# Reshaping a nanobody paratope against a helix-turn-helix type 11 domain

The target is a helix-turn-helix type 11 domain-containing protein from Mesorhizobium, and the binder is a nanobody. Both are numbered sequentially along the chains shown.

Target sequence: MPGLREAKTFEVLTALGDHEVTTAQKLAARVKVSERTIYRYIRDLRSAGAPILSEAGLGYQLRKRGSSNG

Starting nanobody, the first reference: QVQLQESGGGLVQAGGSLRLSCAASGRTSSLNTMGWFRQAPGKEREFVTAINLSVGITNYADSVKGRFTISRDNAKNTAYLQMNSLKPEDTAVYYCAGLDKGATGFYDRPSYWGQGTQVTVSS

The predicted pose of the binder on its target:
Amino acid sequence: MPGLREAKTFEVLTALGDHEVTTAQKLAARVKVSERTIYRYIRDLRSAGAPILSEAGLGYQLRKRGSSNG
Amino acid sequence: QVQLQESGGGLVQAGGSLRLSCAASGRTSSLNTMGWFRQAPGKEREFVTAINLSVGITNYADSVKGRFTISRDNAKNTAYLQMNSLKPEDTAVYYCAGLDKGATGFYDRPSYWGQGTQVTVSS
């Protein structure tokens, strides 16, 4: 298994995979972590290259990327 | 509906390499994640690796880090697993798995499973 933080961080990425705006609160509930932990995971994902947009008062959104091989 | 088909399994000596492929067909635009699980006889199915299809971020079980590499070709709707430095404990049926966009729970309940391909590593 990957470490717990790594696994949960990847789960946040999958939850953003529909490219819809999602609040930190909703992400926290889905992944079963605190909202503070979500802020940490978003930072980690951005550092790994995920193009996550912050929408003030609305939440987070993974920007669409067409046929990227990553 | 997404169908997943694995290929590339077989018999290999310890220290050897194999490359697995998983081709997705059907409504492949609904997938956001592909990856691999494995199950040895008498053991629980375990996570091996995953790749996010949109951004290419990967995740690995600790037991395979540094030896296995997942990659993807979005144009072919195919994920690949390069397995190097194989050990007898890597012997298992390897299952491709996929997850629909916006879903969670890949480690527990992926949306789609392949039929599996046998990998046998002899000592």

The structures and binding outcomes described here were all computed, the outcomes being estimated from predicted interfaces, and none has been measured.

## Ser54Phe/Thr58Ala

Both changes fell in CDR2. Ser54 only grazed the target's His19 and Arg65, and Thr58 made slight contact with target Phe10. The double mutant was more likely to bind, by the model, and became the new reference. Phe54 now lay against target His19, Leu62, Arg63 and Lys64, while Ala58 still only skimmed Phe10. The larger aromatic surface at 54 may have helped, but the two changes were not separated.

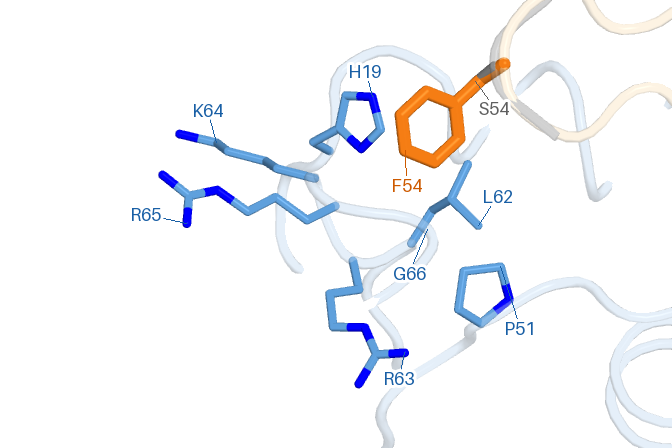
Ser54Phe, with the old side chain in gray, the new one in orange and target residues including His19, Leu62, Arg63 and Lys64 in blue. Here and below, any dashes link polar atoms that lie close in one sampled model; a bond that most other predictions lack is treated as absent in the text.

## Tyr107Lys

Tyr107, in CDR3, rested against target Met1, Pro2, Ala7, Phe10 and Glu11. With lysine there, predicted affinity fell steeply, and the reference stayed as it was. Lys107 kept only marginal contact with target Ala7 and Glu11, and the nanobody's Phe47 lost its packing on target Met1 and Pro2. The likeliest reason is the loss of the broad aromatic ring from a largely nonpolar patch.

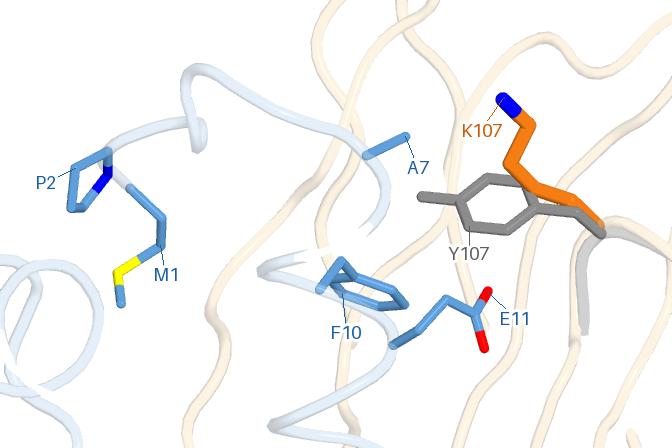
Tyr107Lys beside target Met1, Pro2, Ala7, Phe10 and Glu11.

## Ile57Tyr

Ile57, in CDR2, packed on target Leu13 and Ala48. The tyrosine mutant was less likely to bind, by the model, so isoleucine was kept. Tyr57 actually touched more of the target, adding Phe10 and Leu45 to the original pair, while the nanobody's Leu99 lost its contact with target Thr14. The contact list does not explain the decline; the bulkier side chain may simply have fitted less comfortably.

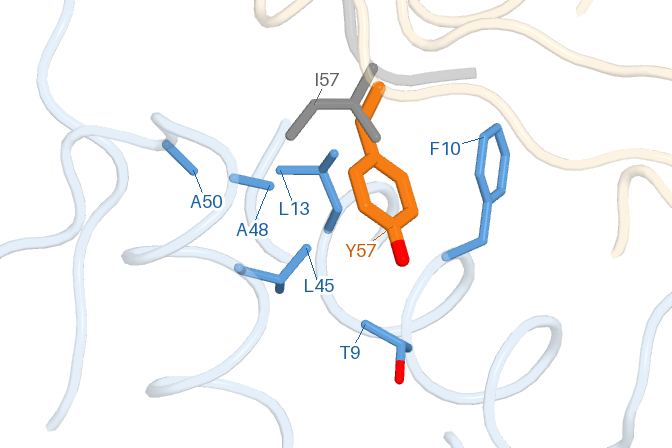
Ile57Tyr near target Phe10, Leu13, Leu45 and Ala48.

## Phe54Tyr/Leu99Ala

In the reference, Phe54 covered target His19, Leu62, Arg63 and Lys64, and Leu99, in CDR3, packed on target Thr14. Predicted affinity fell when both were changed, and neither change was carried forward. Tyr54 stayed against His19 and Leu62 and gained hydrogen bonds to the target backbone at Arg63 and Arg65. Ala99 reached nothing on the target. Losing the larger Leu99 side chain may have contributed, but the pair cannot be untangled.

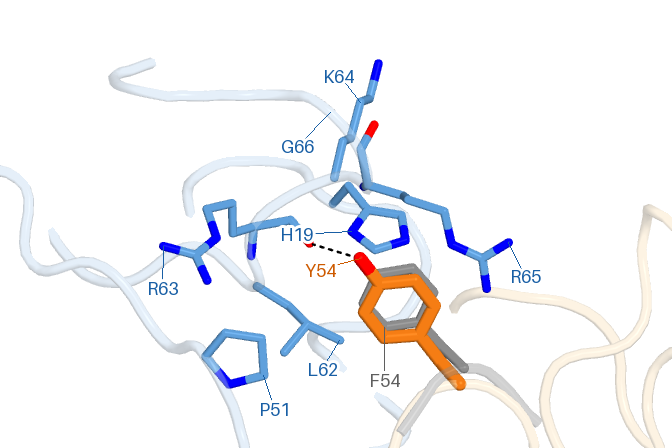
Phe54Tyr at the target surface formed by His19, Leu62, Arg63, Lys64 and Arg65.

## Asn59Val

Asn59, in CDR2, sat against target Pro2 and Phe10. The valine mutant was predicted to bind better and replaced the reference. Val59 held both contacts and added target Glu6; nearby, the nanobody's Tyr107 gained a hydrogen bond to the backbone of target Ala7. A nonpolar side chain probably suits the Pro2 and Phe10 surfaces better than a polar amide does.

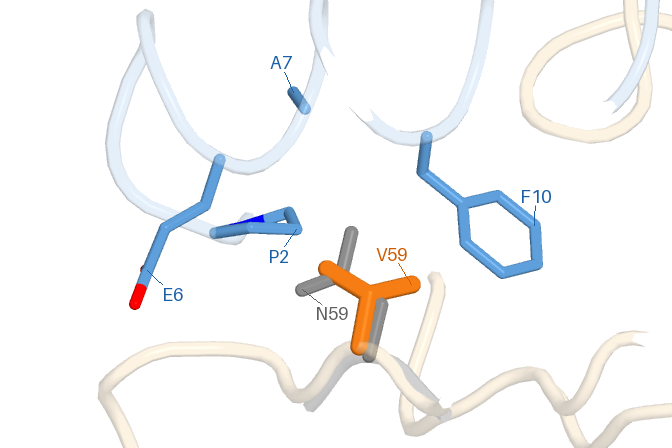
Asn59Val with target Pro2, Glu6, Ala7 and Phe10.

## Thr33Ile

Thr33, in CDR1, packed on target Phe10. With isoleucine in its place, the nanobody was more likely to bind, by the model, and this mutant became the reference. Ile33 kept Phe10 and also reached target Thr14. Its larger, fully nonpolar side chain plausibly offered more favorable packing.

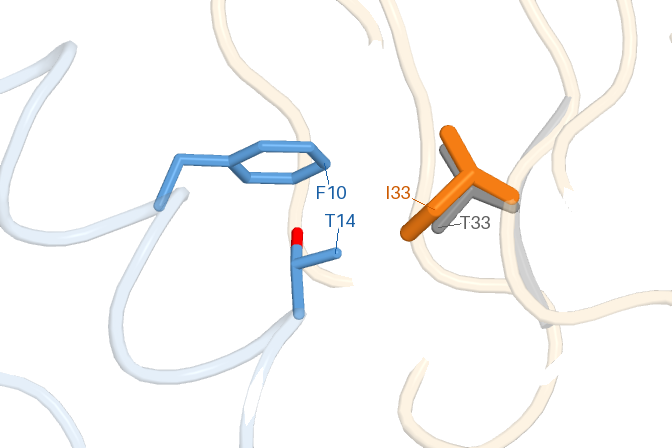
Thr33Ile against target Phe10 and Thr14.

## Tyr107Arg

By now Tyr107 packed on target Met1, Ala7 and Glu11 and hydrogen-bonded to the backbone of Ala7. Arginine brought a large drop in predicted affinity, and the tyrosine stayed. Arg107 did little more than brush target Ala7. Though arginine is long, it has no aromatic ring, and the packing that the ring supplied was not replaced.

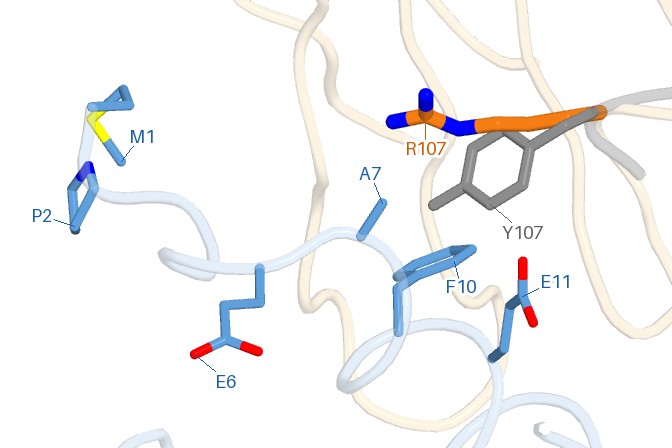
Tyr107Arg near target Met1, Ala7 and Glu11.

## Phe54Glu

Phe54 packed on target His19, Leu62, Arg63, Lys64 and Ser67. Swapping it for glutamate left predicted affinity essentially unchanged, so the reference was retained. Glu54 gave up most of that packing but hydrogen-bonded to target His19 and lay against target Arg65. Its negative charge in a basic neighborhood may have offset the lost aromatic surface.

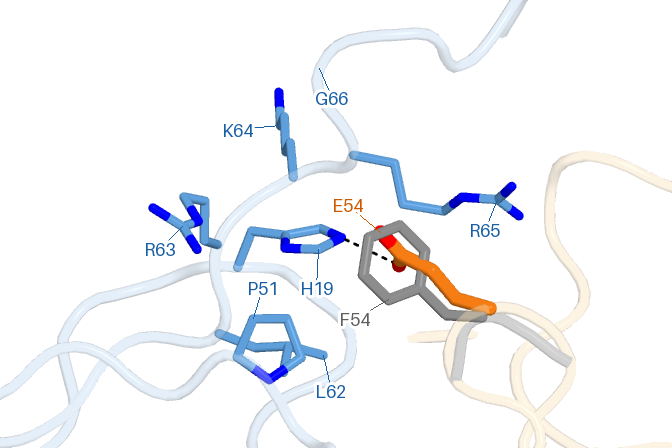
Phe54Glu among target residues including His19, Leu62, Arg63, Lys64 and Arg65.

## Ile33Met/Ile51His

Ile33 packed on target Phe10 and Thr14, whereas Ile51, in CDR2, merely skirted Phe10. The double mutant was far less likely to bind, by the model, and was set aside. Met33 touched the same two target residues, and His51 still had only a glancing contact with Phe10. The nanobody's Asn32, however, lost its hydrogen bond to the backbone of target Thr14. These contacts do not account for so large a fall, nor show which change mattered more.

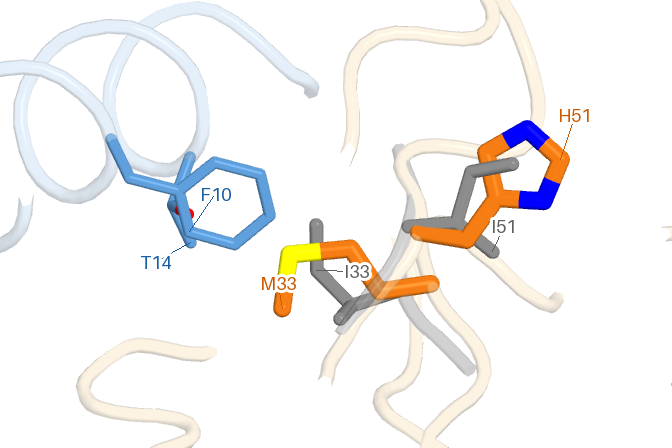
Ile33Met and Ile51His near target Phe10 and Thr14.

## Val59Asn/Tyr107Thr

Val59 packed on target Pro2, Glu6 and Phe10, and Tyr107 on Met1, Ala7 and Glu11, with its hydrogen bond to the Ala7 backbone. Changing both sent predicted affinity sharply down, and the reference was unchanged. Asn59 kept only Phe10, Thr107 scarcely met Glu11, and the nanobody shifted on the target. Two smaller or more polar side chains probably left this patch poorly filled, though their shares are unknown.

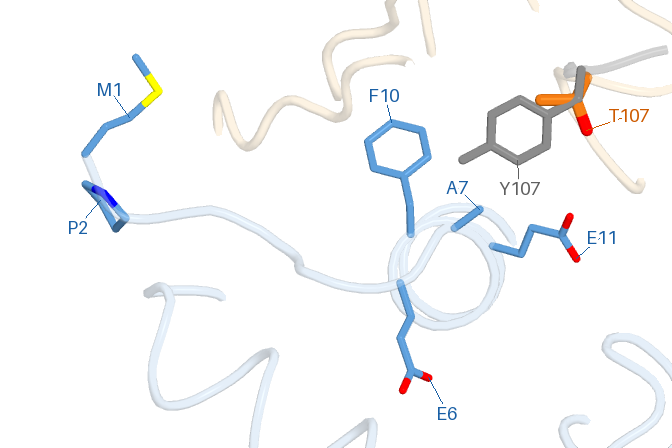
Tyr107Thr beside target Met1, Pro2, Ala7, Phe10 and Glu11.

## Asn52Met/Val59Glu

Asn52, in CDR2, packed on target Phe10 and Leu13; Val59 still covered Pro2, Glu6 and Phe10. This mutant was predicted to bind less well and was not adopted. Met52 exchanged Phe10 for target Leu62, while Glu59 touched the same three residues as valine had. The salt bridge between the nanobody's Lys65 and target Glu6 disappeared. Placing another acid beside Glu6 may have been unfavorable, but the methionine could also have contributed.

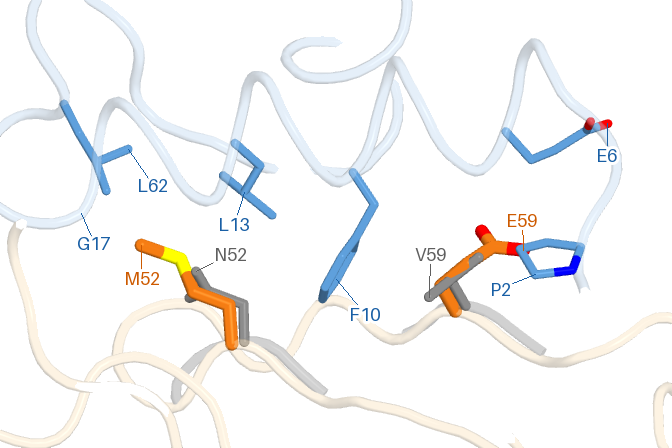
Asn52Met and Val59Glu with target Pro2, Glu6, Phe10, Leu13 and Leu62.

## Leu53Asp

Leu53, in CDR2, had no lasting contact with the target. Even so, the aspartate mutant was less likely to bind, by the model, and leucine remained. Asp53 made no target contact either; the one recorded loss was the packing of the nanobody's Asn52 on target Phe10. The direct contacts offer no clear reason for the result.

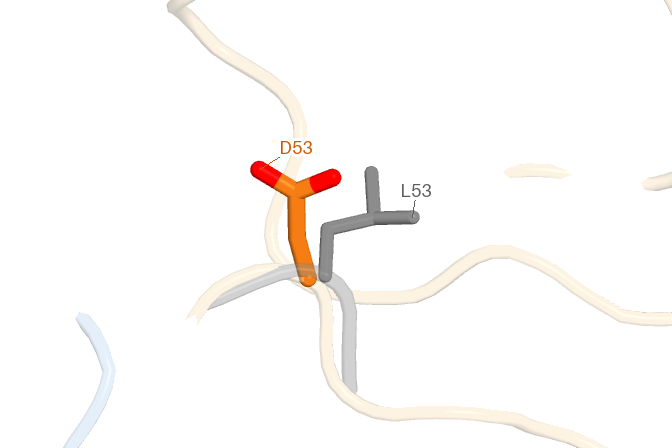
Leu53Asp, with no target residue close enough to be drawn.

## Asn52Lys

Asn52 again lay against target Phe10 and Leu13. Lysine here caused a severe fall in predicted affinity, leaving the reference in place. The model could not settle on a reliable placement for Lys52, so no new contacts can be read from it. A long, positively charged side chain may be hard to accommodate beside these two nonpolar residues.

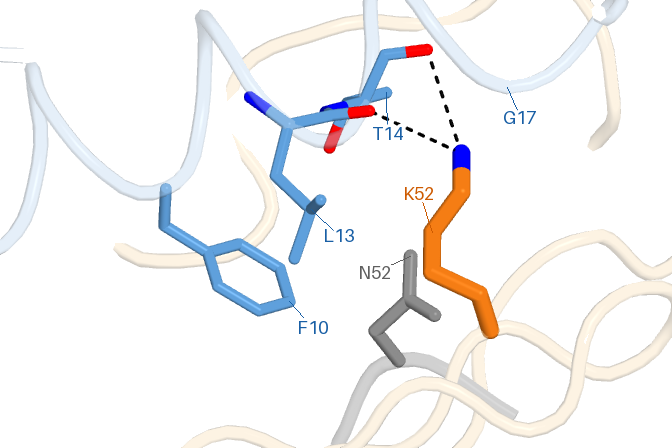
Asn52Lys near target Phe10, Leu13, Thr14 and Gly17.

## Leu53Phe/Leu99Asn

Leu53 did not touch the target, and Leu99 came only marginally close to target Thr14. Together, the two changes made binding much less likely, by the model, and both were dropped. Neither Phe53 nor Asn99 made a steady contact with the target, and the nanobody's Phe54 lost its packing on target Arg63. Such small differences do not explain the size of the fall, and the two changes remain unseparated.

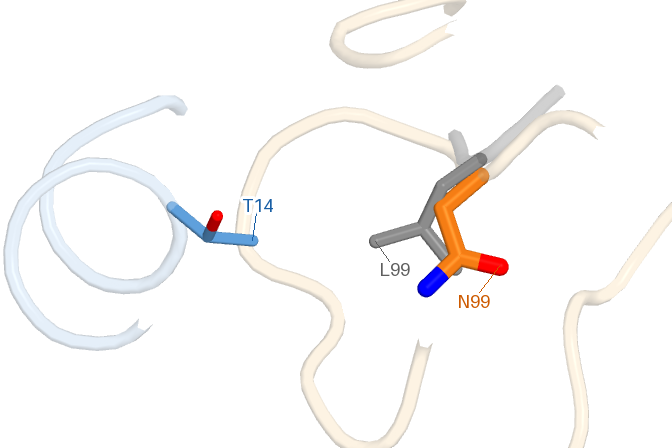
Leu99Asn near target Thr14.

## Ile33Gln

Ile33 packed on target Phe10 and Thr14. Replacing it with glutamine lowered predicted affinity greatly, and isoleucine was kept. Gln33 still lay on Phe10 and formed a hydrogen bond with Thr14, but the nanobody's Asn32 lost its own bond to the Thr14 backbone. The new polar contact evidently did not make up for putting a polar amide where a nonpolar side chain had packed.

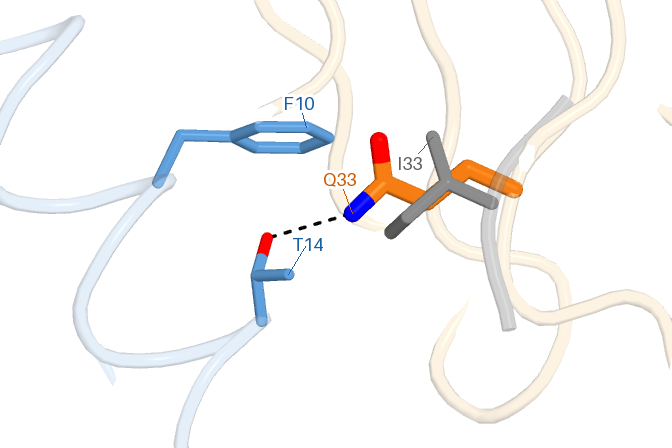
Ile33Gln with target Phe10 and Thr14.

## Ile33Ala

The same isoleucine, with the same two target partners, was next shortened to alanine. Predicted affinity fell, though less severely than with glutamine, and the reference stood. Ala33 retained Phe10 but no longer reached Thr14, even as the nanobody's Asn32 and Leu99 moved into contact with that threonine. Alanine is nonpolar but small, so lost packing surface is the likely cause.

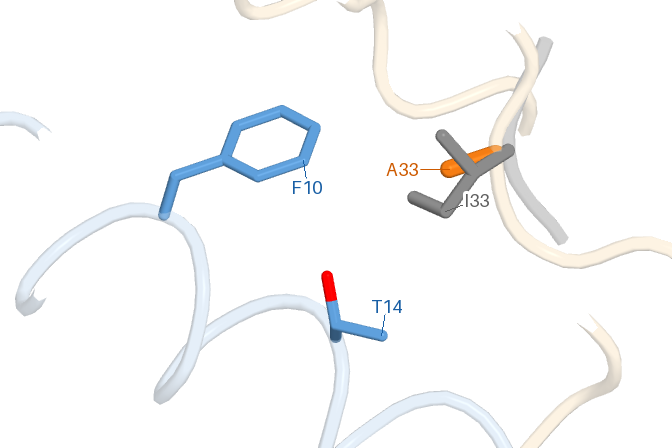
Ile33Ala against target Phe10 and Thr14.

## Asn52Asp

Asn52 contacted target Phe10 and Leu13. With aspartate, predicted affinity was practically level, and asparagine was retained. Asp52 kept both contacts, while the nanobody's Val55 traded target Leu13 for Ala50. The two side chains are nearly the same size, which probably let the packing survive the added negative charge.

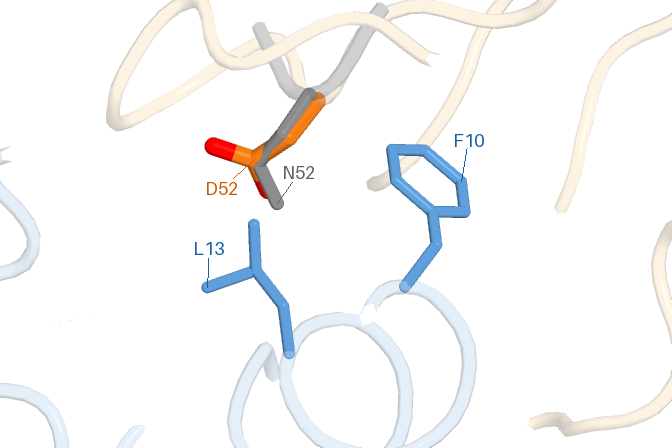
Asn52Asp beside target Phe10 and Leu13.

## Tyr107Phe

Tyr107 packed on target Met1, Ala7 and Glu11 and hydrogen-bonded to the backbone of Ala7. The phenylalanine mutant matched the reference in predicted affinity and did not replace it. Phe107 gave up the hydrogen bond but packed on Pro2 and Phe10 as well as the original three residues. Broader ring packing may have balanced the missing hydroxyl.

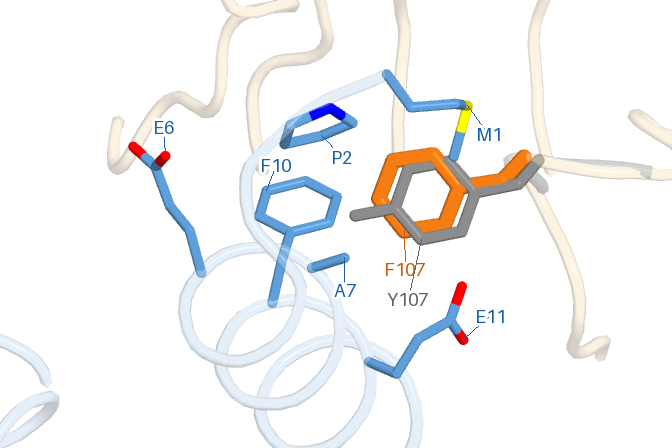
Tyr107Phe with target Met1, Pro2, Ala7, Phe10 and Glu11.

## The resulting design

The best design was the reference set by Thr33Ile, which also carried Ser54Phe, Thr58Ala and Asn59Val. By the model, it was far more likely to bind than the starting nanobody.

Best design: QVQLQESGGGLVQAGGSLRLSCAASGRTSSLNIMGWFRQAPGKEREFVTAINLFVGIAVYADSVKGRFTISRDNAKNTAYLQMNSLKPEDTAVYYCAGLDKGATGFYDRPSYWGQGTQVTVSS

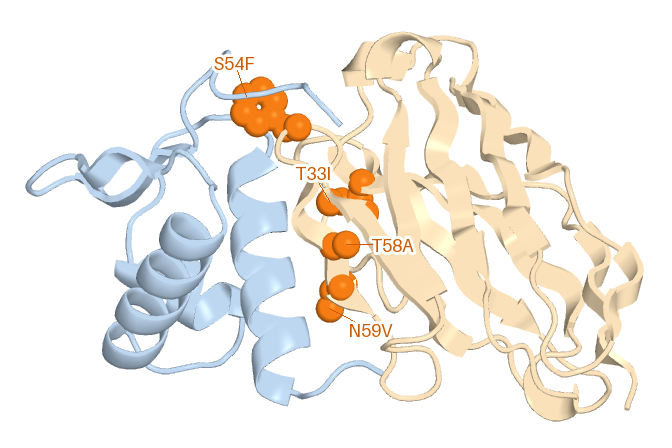
The whole complex, with the target in pale blue, the nanobody in pale orange and the side chains that differ from the start as orange spheres.

## What this target wants from a binder

The predictions favor a nonpolar core around the target's Phe10, extending to Met1, Pro2 and Ala7 on one side and Leu13 on the other. Position 107 needs an aromatic ring: tyrosine and phenylalanine were equivalent, while lysine and arginine were both much worse. Threonine failed there too, but alongside a change at 59.

Position 33 favors a sizable, nonpolar side chain. Isoleucine outdid threonine, alanine and glutamine; methionine was tested only with Ile51His, so its own effect is open. Position 59 favors valine over asparagine, while glutamate there remains doubtful because Asn52 changed with it.

At 52, a compact asparagine or aspartate is favored and lysine is best avoided. At 57, isoleucine is preferred to tyrosine, a reminder that more contacts need not mean a better prediction. Position 54, facing the target's His19 and basic residues, tolerates either phenylalanine or glutamate, so packing and charge both seem workable.

Leu53 and Leu99 deserve caution. Aspartate at 53 was unfavorable despite touching nothing, and both mutants that altered Leu99 did worse, though each carried a second change. Lys65, paired with target Glu6, and Asp62, bonded through its backbone to target Met1, were never varied; keeping them is prudent rather than proven.